Mutating a nanobody against a Xanthomonadales serine/threonine protein kinase

The site on this Xanthomonadales serine/threonine protein kinase mixed nonpolar side chains with charged ones. Such a surface poses a chemical problem: covering it displaces water, which is favorable for greasy groups but costly for any charge left without a partner. The binder was a nanobody (VHH), numbered sequentially along its chain.

Target sequence: MTDLSLPPGITLGERAGEGRRSVVYRGRFQDKTVAVKVYRPEFVEKYLSRYGVNIATFEMERNRAVFETPGLRPYAAAPVTVVGGGQHALAFVQEFIEGLSLVELGRRDGGLPDSVLVAGSDILREADRAGLYDLDLYYRNILVRERDGQWLPVLHDFNLMPQYRFPPNPFLWLAYRIGLRHKSHRDRRCIAQWHAFSRECG

Starting nanobody: EVQLVESGGGLVQPGGSLRLSCAASGYTISSANMGWYRQAPGKGREFVAAILGSGSTYYADSVKGRFTISRDNSKNTVYLQMNSLRAEDTAVYYCAANRSFTDDNVYWGQGTQVTVSS

Folding the sequences together gives this model.
Amino acid sequence: MTDLSLPPGITLGERAGEGRRSVVYRGRFQDKTVAVKVYRPEFVEKYLSRYGVNIATFEMERNRAVFETPGLRPYAAAPVTVVGGGQHALAFVQEFIEGLSLVELGRRDGGLPDSVLVAGSDILREADRAGLYDLDLYYRNILVRERDGQWLPVLHDFNLMPQYRFPPNPFLWLAYRIGLRHKSHRDRRCIAQWHAFSRECG
Amino acid sequence: EVQLVESGGGLVQPGGSLRLSCAASGYTISSANMGWYRQAPGKGREFVAAILGSGSTYYADSVKGRFTISRDNSKNTVYLQMNSLRAEDTAVYYCAANRSFTDDNVYWGQGTQVTVSS
């Protein structure tokens, strides 16, 4: 908080949310609302020590990789910048998504629209083609917005550490190495949960 | 309380054989992933061999054809038969157990020393 020096044109507004790793503020940039994700110092330090990465920079790079993939761009918040220098970055700034959570939409309508479910399959296919995995597709982490009369899912949380790169134990390390677990494993299970959630709502 | 107790290590000449045992208590190994890892002085811990809950076995390239992992469910024990031993096999050998790939709990033994020296 104390060393937060915003880039020109970004102003910090009201708190929009709070999580285990960060506090999210609504902000402004070039007549657009942005989300400013300010990471708690203990998590910045934890990610550096455990994974050798800065969490804000890591999330920015993951968001950019997804957003710059043409087949995935419709389903991602636009990344803007990180705040702070290099390994000391404390905040990540991205497009603020005005809309509902996937859960809110499903509960409101008694299920998820086909446009959202089809998009889930599209995300899996396009991500695999781009070599992008562990995108944190857990249904509670997904927002939705309406475009051209159809609801589409929007990824905005890009801080999940890829398990195939950072395996939590030596047996998972082995499973990925010998091909018993495909890199898309967790993403596929997450998309299956979108379908299960939709049925539960009905 | 889960315990893995390794035994069977020792000093052996190059070309010799040793059989390592890992006896489990407080833990049923019949459907668990069981493995052997080793650590030489000044090096990181490296994979040697595994026998999965399915019964499938896997080996590091450096030991394939020389080492055999097996499991005796009636004795709740995993074995590593090491043949044609080489100086580079010198290490502390650790038994490891994991209920499933999604289980964060990995149990380790205290290790047994294997020294291959003329």
């Amino acid at each position: 908080m104390t060393d937060l020096s915003l880039p020109p044109g970004i102003t910090l507004g009201e708190r929009a949310g709070e999580g285990r790793r960060s506090v999210v503020y609504r902000g402004r940039f070039q007549d657009k609302t942005v989300a400013v994700k300010v990471y708690r110092p203990e998590f910045v330090e934890k990610y550096l020590s455990r994974y050798g990465v800065n969490i804000a920079t890591f999330e920015m790079e993951r968001n950019r990789a997804v957003f710059e993939t043409p087949g995935l761009r419709p389903y991602a918040a636009a990344p803007v910048t990180v705040v702070g220098g290099g390994q000391h970055a404390l905040a990540f700034v991205q497009e603020f998504i005005e809309g509902l959570s996937l859960v809110e939409l499903g509960r409101r309508d008694g299920g998820l629209p086909d446009s959202v479910l089809v998009a889930g399959s599209d995300i899996l296919r396009e991500a695999d083609r781009a070599g992008l995995y562990d995108l944190d597709l857990y249904y509670r982490n997904i927002l939705v917005r309406e475009r051209d009369g159809q609801w589409l899912p929007v990824l905005h949380d890009f801080n999940l550490m890829p398990q195939y790169r950072f395996p939590p134990n030596p047996f998972l390390w082995l499973a990925y190495r010998i091909g018993l677990r495909h890199k898309s494993h967790r993403d596929r299970r997450c998309i299956a949960q979108w379908h299960a959630f939709s049925r539960e709502c009905g | 309380e889960v315990q893995l107790v390794e035994s069977g290590g020792g000093l052996v000449q190059p070309g010799g054989s040793l059989r390592l045992s890992c006896a489990a208590s407080g833990y049923t190994i019949s459907s668990a992933n069981m493995g052997w890892y080793r650590q030489a002085p000044g090096k990181g811990r490296e994979f040697v061999a595994a026998i999965l809950g399915s019964g499938s076995t896997y080996y590091a390239d450096s030991v394939k054809g020389r080492f055999t992992i097996s499991r005796d469910n009636s004795k709740n024990t995993v074995y590593l038969q090491m043949n044609s031993l080489r100086a580079e096999d010198t290490a502390v050998y650790y038994c490891a157990a994991n209920r499933s790939f999604t289980d964060d709990n990995v149990y380790w033994g205290q290790g047994t020393q294997v020294t291959v020296s003329s």

All structures and binding outcomes here were computed by a model, not measured.

At the start, nanobody residues N33, A96, N98 and F101 surrounded the target's helical F171. Framework residues Y37 and W108 met target P170, and F47 lay against target W173 and L174. Each round mutated the best design so far, called the parent sequence.

Round 1. With Y58D/D103E, the model suggested, the binder may well bind the target less avidly. In the parent, Y58 of CDR2 had rested on target I178 and L180, while D103 of CDR3 only grazed target N169. The variant could not be placed with confidence. A carboxylate beside nonpolar residues was a plausible liability, but the two mutations were not separated.

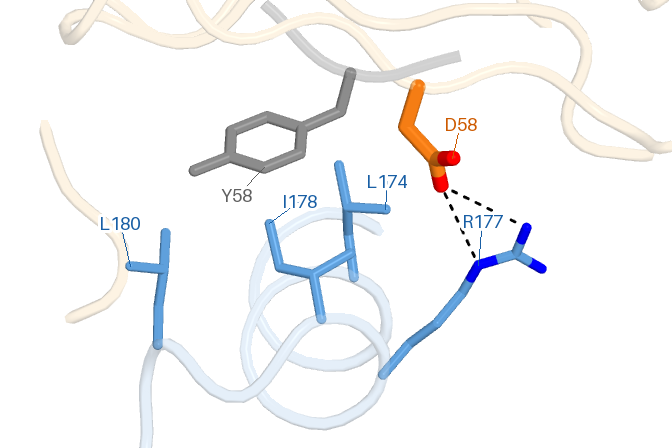
Y58D near target L174, R177, I178 and L180, with the old side chain gray, the new one orange and target residues blue. These views use one predicted model apiece and draw its polar contacts as dashes; only those that persist from model to model count as bonds in the text.

Round 2. Y58P made for an essentially unchanged binder in the prediction. Proline kept the contact with target I178 and gave up the one with L180. The aromatic ring therefore seemed dispensable here, though proline brought no advantage and the parent was kept.

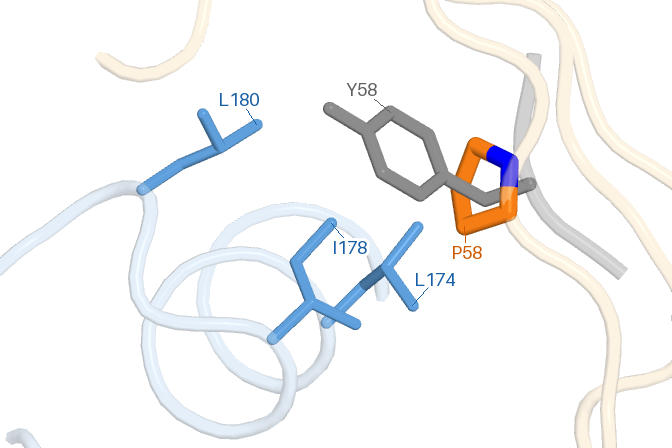
Y58P beside target L174, I178 and L180.

Round 3. T102D was evaluated next, and the result was a tighter predicted binder than the parent. The CDR3 threonine had hardly reached R181, in a target loop, whereas aspartate formed a salt bridge with it. Pairing opposite charges was the likely source of the gain, and T102D was carried forward.

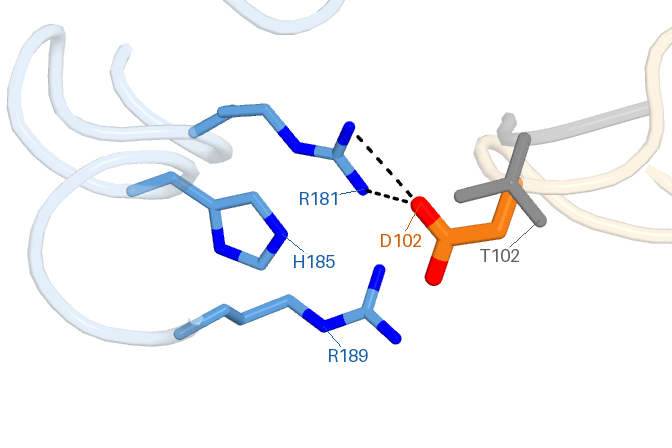
T102D with target R181, H185 and R189.

Round 4. Predicted binding after A96N/D103N deteriorated sharply. A96 of CDR3 had sat against target F171, and D103 had only brushed N169. No reliable pose emerged. A larger, polar amide may have fitted poorly against the phenyl ring, although the lost charge at 103 could also have mattered.

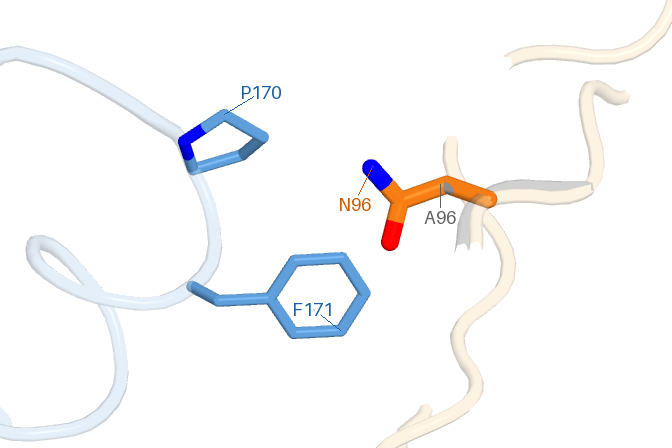
A96N near target P170 and F171, with the variant laid onto the earlier design's pose.

Round 5. Evaluated A50D/D102Y. This binder was predicted to bind far more weakly than the parent, and its placement was uncertain. Tyrosine removed the charge that had paired with target R181, while aspartate put a charge in CDR2 where alanine had skirted the nonpolar target L174. Either could have been responsible.

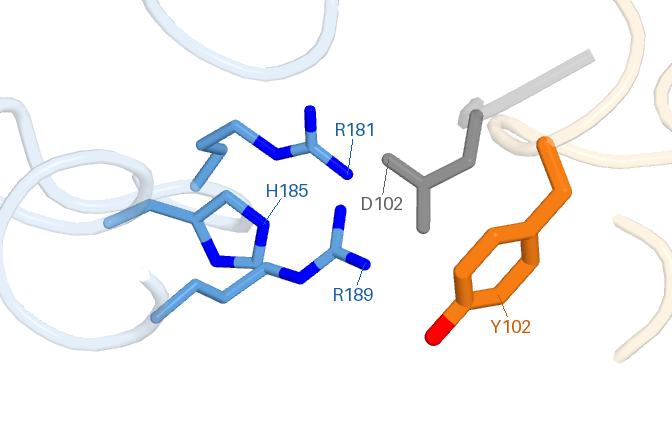
D102Y near target R181, H185 and R189, with the variant laid onto the earlier design's pose.

Round 6. The predicted affinity of the D104W variant, set against the parent, came out about even. D104 in CDR3 had made no consistent contact, and tryptophan reached P168 in a target loop. The added contact brought no evident benefit, so aspartate stayed.

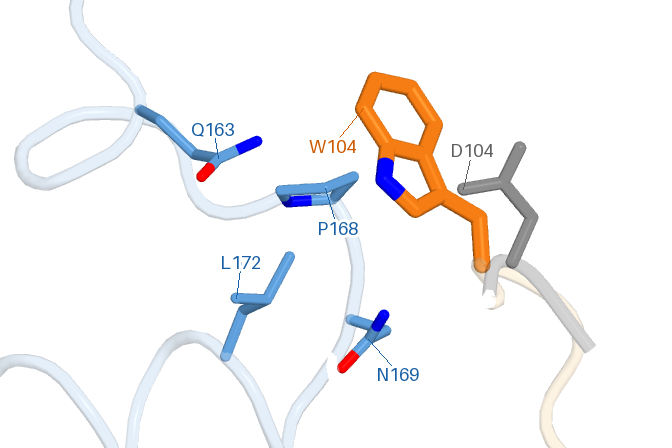
D104W with target Q163, P168, N169 and L172.

Round 7. With N33D/N98V, the binder may well bind much less avidly, according to the model. Both asparagines, in CDR1 and CDR3 respectively, had lain against target F171, and the variant found no dependable pose. A charge beside the ring or a branched side chain in a close space might have disturbed the fit.

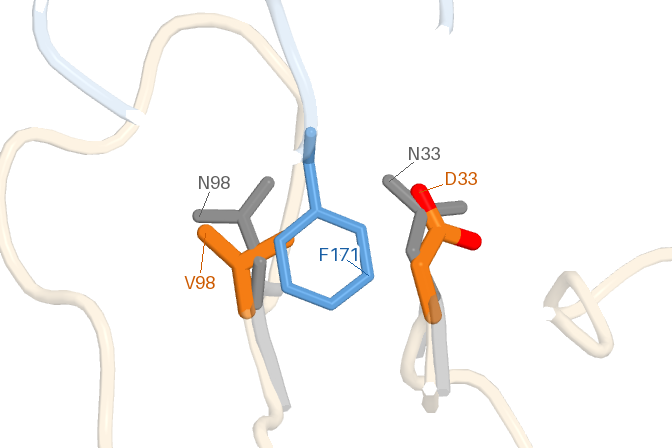
N33D/N98V around target F171.

Round 8. G35M/F101L made for a better predicted binder. In CDR1, glycine had scarcely touched target F171, whereas methionine reached P170, F171 and L174, apparently filling a nonpolar gap. In CDR3, leucine kept phenylalanine's contacts with target F171, A175 and L180 and added L172. Binder Y58 shifted from target L180 to L174, and Y37 lost its hydrogen bond to the P170 backbone. Both mutations entered the parent, their separate shares unknown.

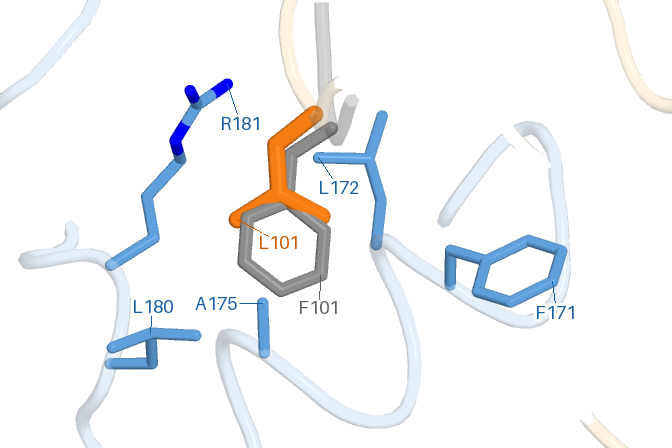
F101L among target F171, L172, A175, L180 and R181.

Round 9. D104W was evaluated on the new parent and gave about as tight a predicted binder. Where aspartate had skimmed target N169, tryptophan lay against P168 and L172 and made a backbone hydrogen bond to N169. Binder Y58 lost touch with target L174. Once again, extra contact at this edge did not translate into a gain, and the mutation was dropped.

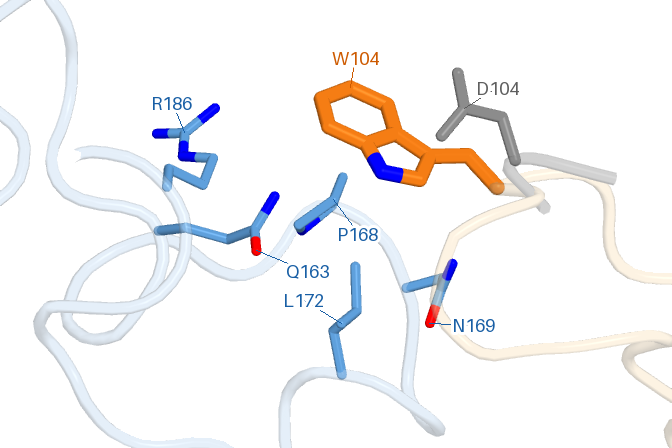
D104W beside target Q163, P168, N169, L172 and R186.

Round 10. Computed binding after M35G/D103G deteriorated. Glycine at 35 surrendered methionine's packing with target P170, F171 and L174, and glycine at 103 offered only a faint touch of N169. Binder Y37 regained its hydrogen bond, L101 traded target L180 for R181, and Y58 left L174. The result supported a role for methionine, though a more flexible CDR3 may also have contributed.

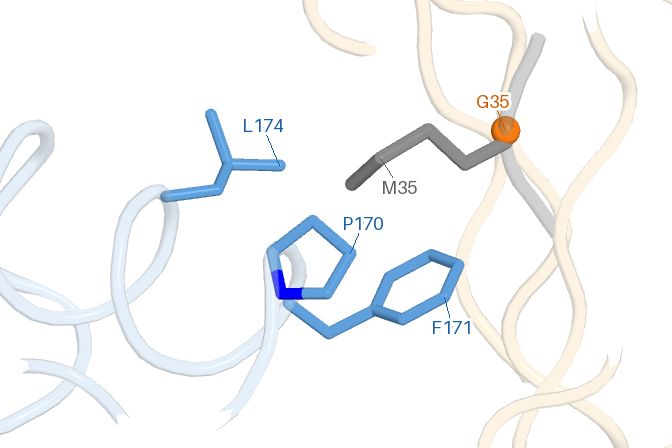
M35G next to target P170, F171 and L174.

Round 11. Evaluated Y58V. This binder was expected to bind about as strongly as the parent. Valine preserved tyrosine's contacts with target L174 and I178. As with proline, a smaller nonpolar side chain seemed sufficient, and the parent stood.

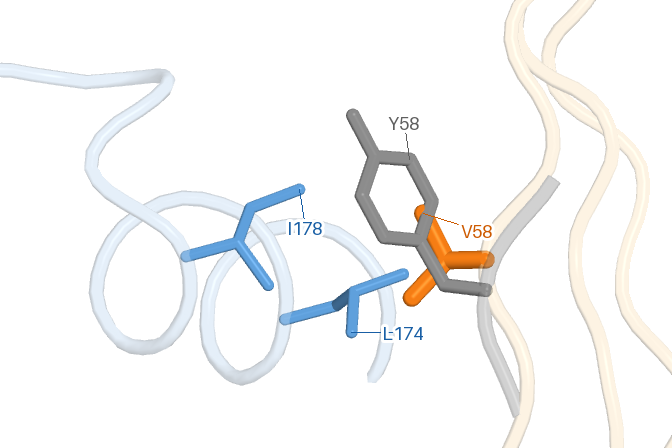
Y58V against target L174 and I178.

Round 12. The modelled affinity of L101I/D102L came out behind the parent's. Isoleucine held target F171, A175 and L180 but missed L172. In the parent, D102 had by now been bridging both target R181 and R189; leucine could only lean on L172 and R181. Binder Y58 also lost target L174. The missing salt bridges were the likeliest cause, although isoleucine's different branching was not tested alone.

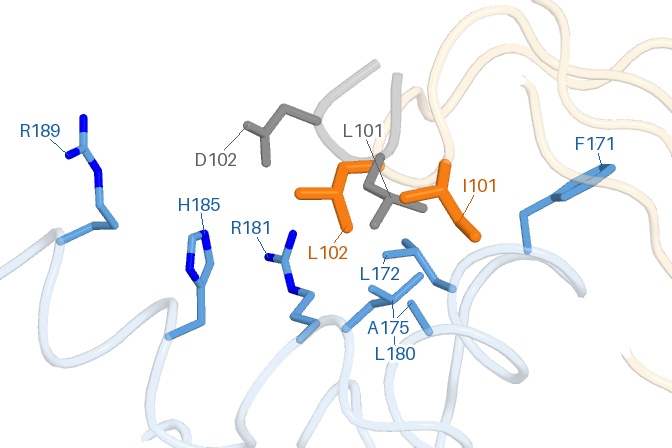
L101I/D102L with target F171, L172, A175, L180, R181, H185 and R189.

Round 13. With M34F/M35V, the binder may well bind far less avidly, the model indicated. Position 34 in CDR1 was marginal to target F171 before and after. Valine at 35 kept F171 but fell short of P170 and L174, while binder Y58 lost target L174 and L101 lost L172. Reach at 35 probably mattered, but residue 34 usually points into a nanobody's core, where phenylalanine may have caused strain.

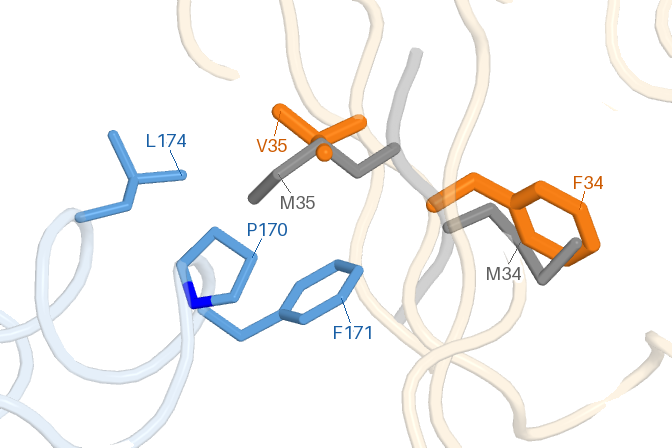
M34F/M35V near target P170, F171 and L174.

Round 14. N98W/V106T made for a much worse predicted binder, with no trustworthy pose. Both CDR3 residues had contacted target F171, and V106 had also met N169. Tryptophan may have crowded the ring, while threonine replaced a methyl group with a hydroxyl that would be harder to bury.

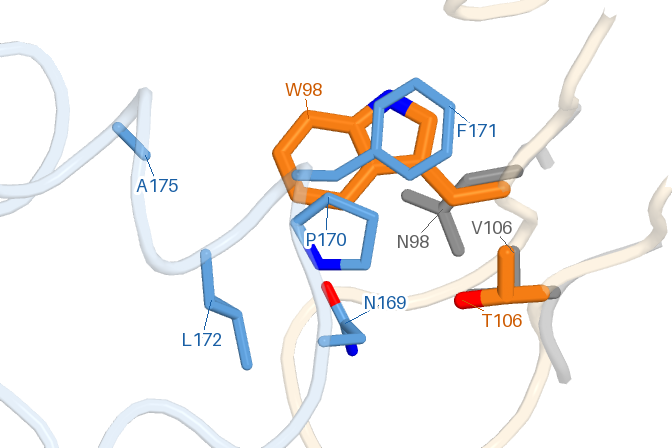
N98W/V106T near target N169, P170, F171, L172 and A175, with the variant laid onto the earlier design's pose.

Round 15. L52V was evaluated, and the resulting binder was predicted to be about as tight as the parent. In CDR2, valine settled against target L180, which leucine had only grazed. Binder L101 gained target R181, D102 gained a hydrogen bond to H185, and Y58 lost L174. These shifts yielded no net advantage, and valine was not retained.

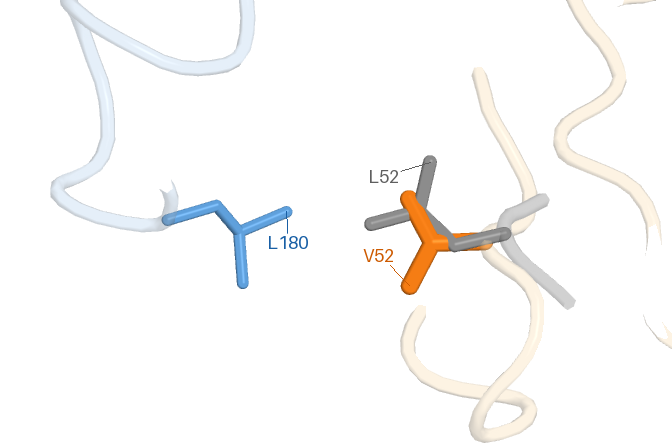
L52V beside target L180.

Round 16. Predicted binding after L101E deteriorated severely. Of leucine's contacts with target F171, L172, A175 and L180, glutamate kept only A175, and neighboring D102 lost its salt bridge to R189. This single mutation suggested that position 101 needed a nonpolar side chain, even with target arginines nearby.

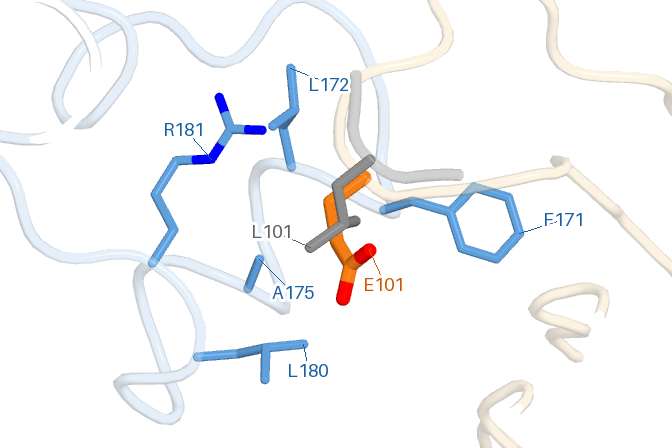
L101E among target F171, L172, A175, L180 and R181.

Round 17. Evaluated L52W/A97L. This binder was predicted to bind more strongly than the parent. Leucine at 52 had barely reached target L180, but tryptophan spread across F171, L174, A175, I178 and L180. Position 97 in CDR3 remained peripheral to F171. Binder F47 lost target W173, L101 exchanged L180 for R181, and D102 added a hydrogen bond to H185. Similar gains at 101 and 102 had accompanied the neutral L52V, so the broad indole was the more plausible cause, though it was never isolated. Both mutations were carried forward.

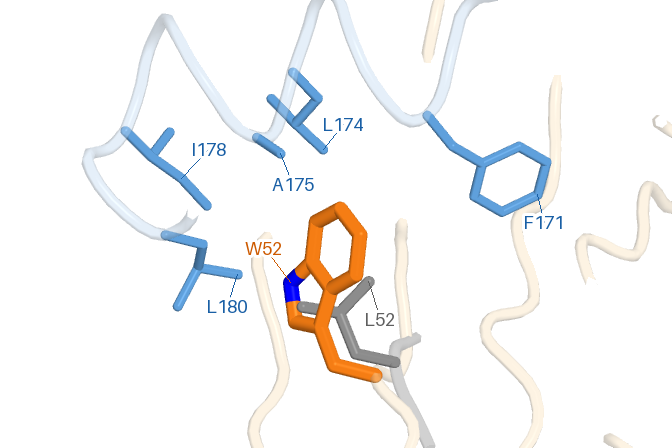
L52W across target F171, L174, A175, I178 and L180.

Round 18. The computed affinity of Y58R/L101E came out far behind the parent's, and the variant had no credible pose. Y58 had covered target L174 and I178, while L101 had met F171, L172, A175 and R181. Both mutations put charge against largely nonpolar surface. L101E had been damaging alone, so the effect of arginine could not be judged.

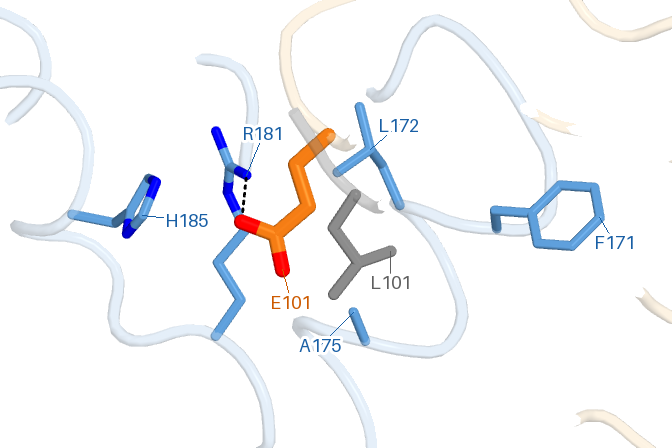
L101E near target F171, L172, A175, R181 and H185.

The best design overall came from round 17 and carried G35M/L52W/A97L/F101L/T102D. It was predicted to bind far better than the starting nanobody, with moderate confidence in the modelled interface.

Final nanobody: EVQLVESGGGLVQPGGSLRLSCAASGYTISSANMMWYRQAPGKGREFVAAIWGSGSTYYADSVKGRFTISRDNSKNTVYLQMNSLRAEDTAVYYCALNRSLDDDNVYWGQGTQVTVSS

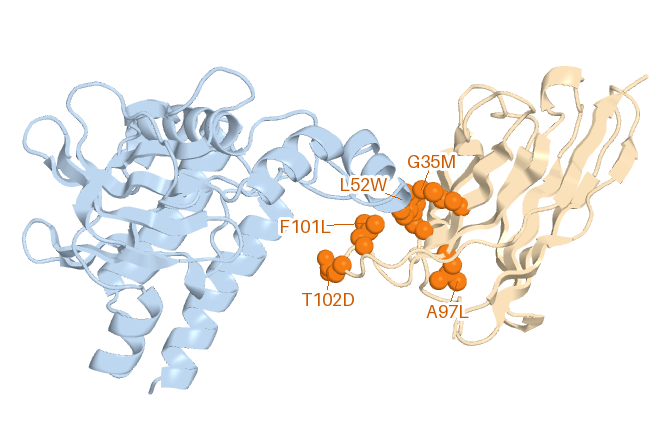
The final complex, with the target pale blue, the binder pale orange and the side chains that differ from the start as orange spheres.

The predictions favored close nonpolar coverage of the target's helical face around F171, with a charge pair beside it. On the binder, that meant a long, flexible methionine at 35 reaching target P170 and L174, a broad aromatic at 52 spanning F171 to L180, and leucine at 101 against F171, L172 and A175. Aspartate at 102 complemented target R181, R189 and H185, and was the only improvement traced to a single mutation.

Binder N33, A96, N98 and V106 completed the surround of F171 and appeared best left alone, though they were only changed in pairs. Framework Y37, F47 and W108 covered target P170 and L174. Position 58 tolerated smaller nonpolar residues, and tryptophan at 104 added nothing evident. The predictions argued most clearly against an acid at 101 and, less directly, against shortening 35, removing the charge at 102, or adding charge or crowding along the nonpolar face.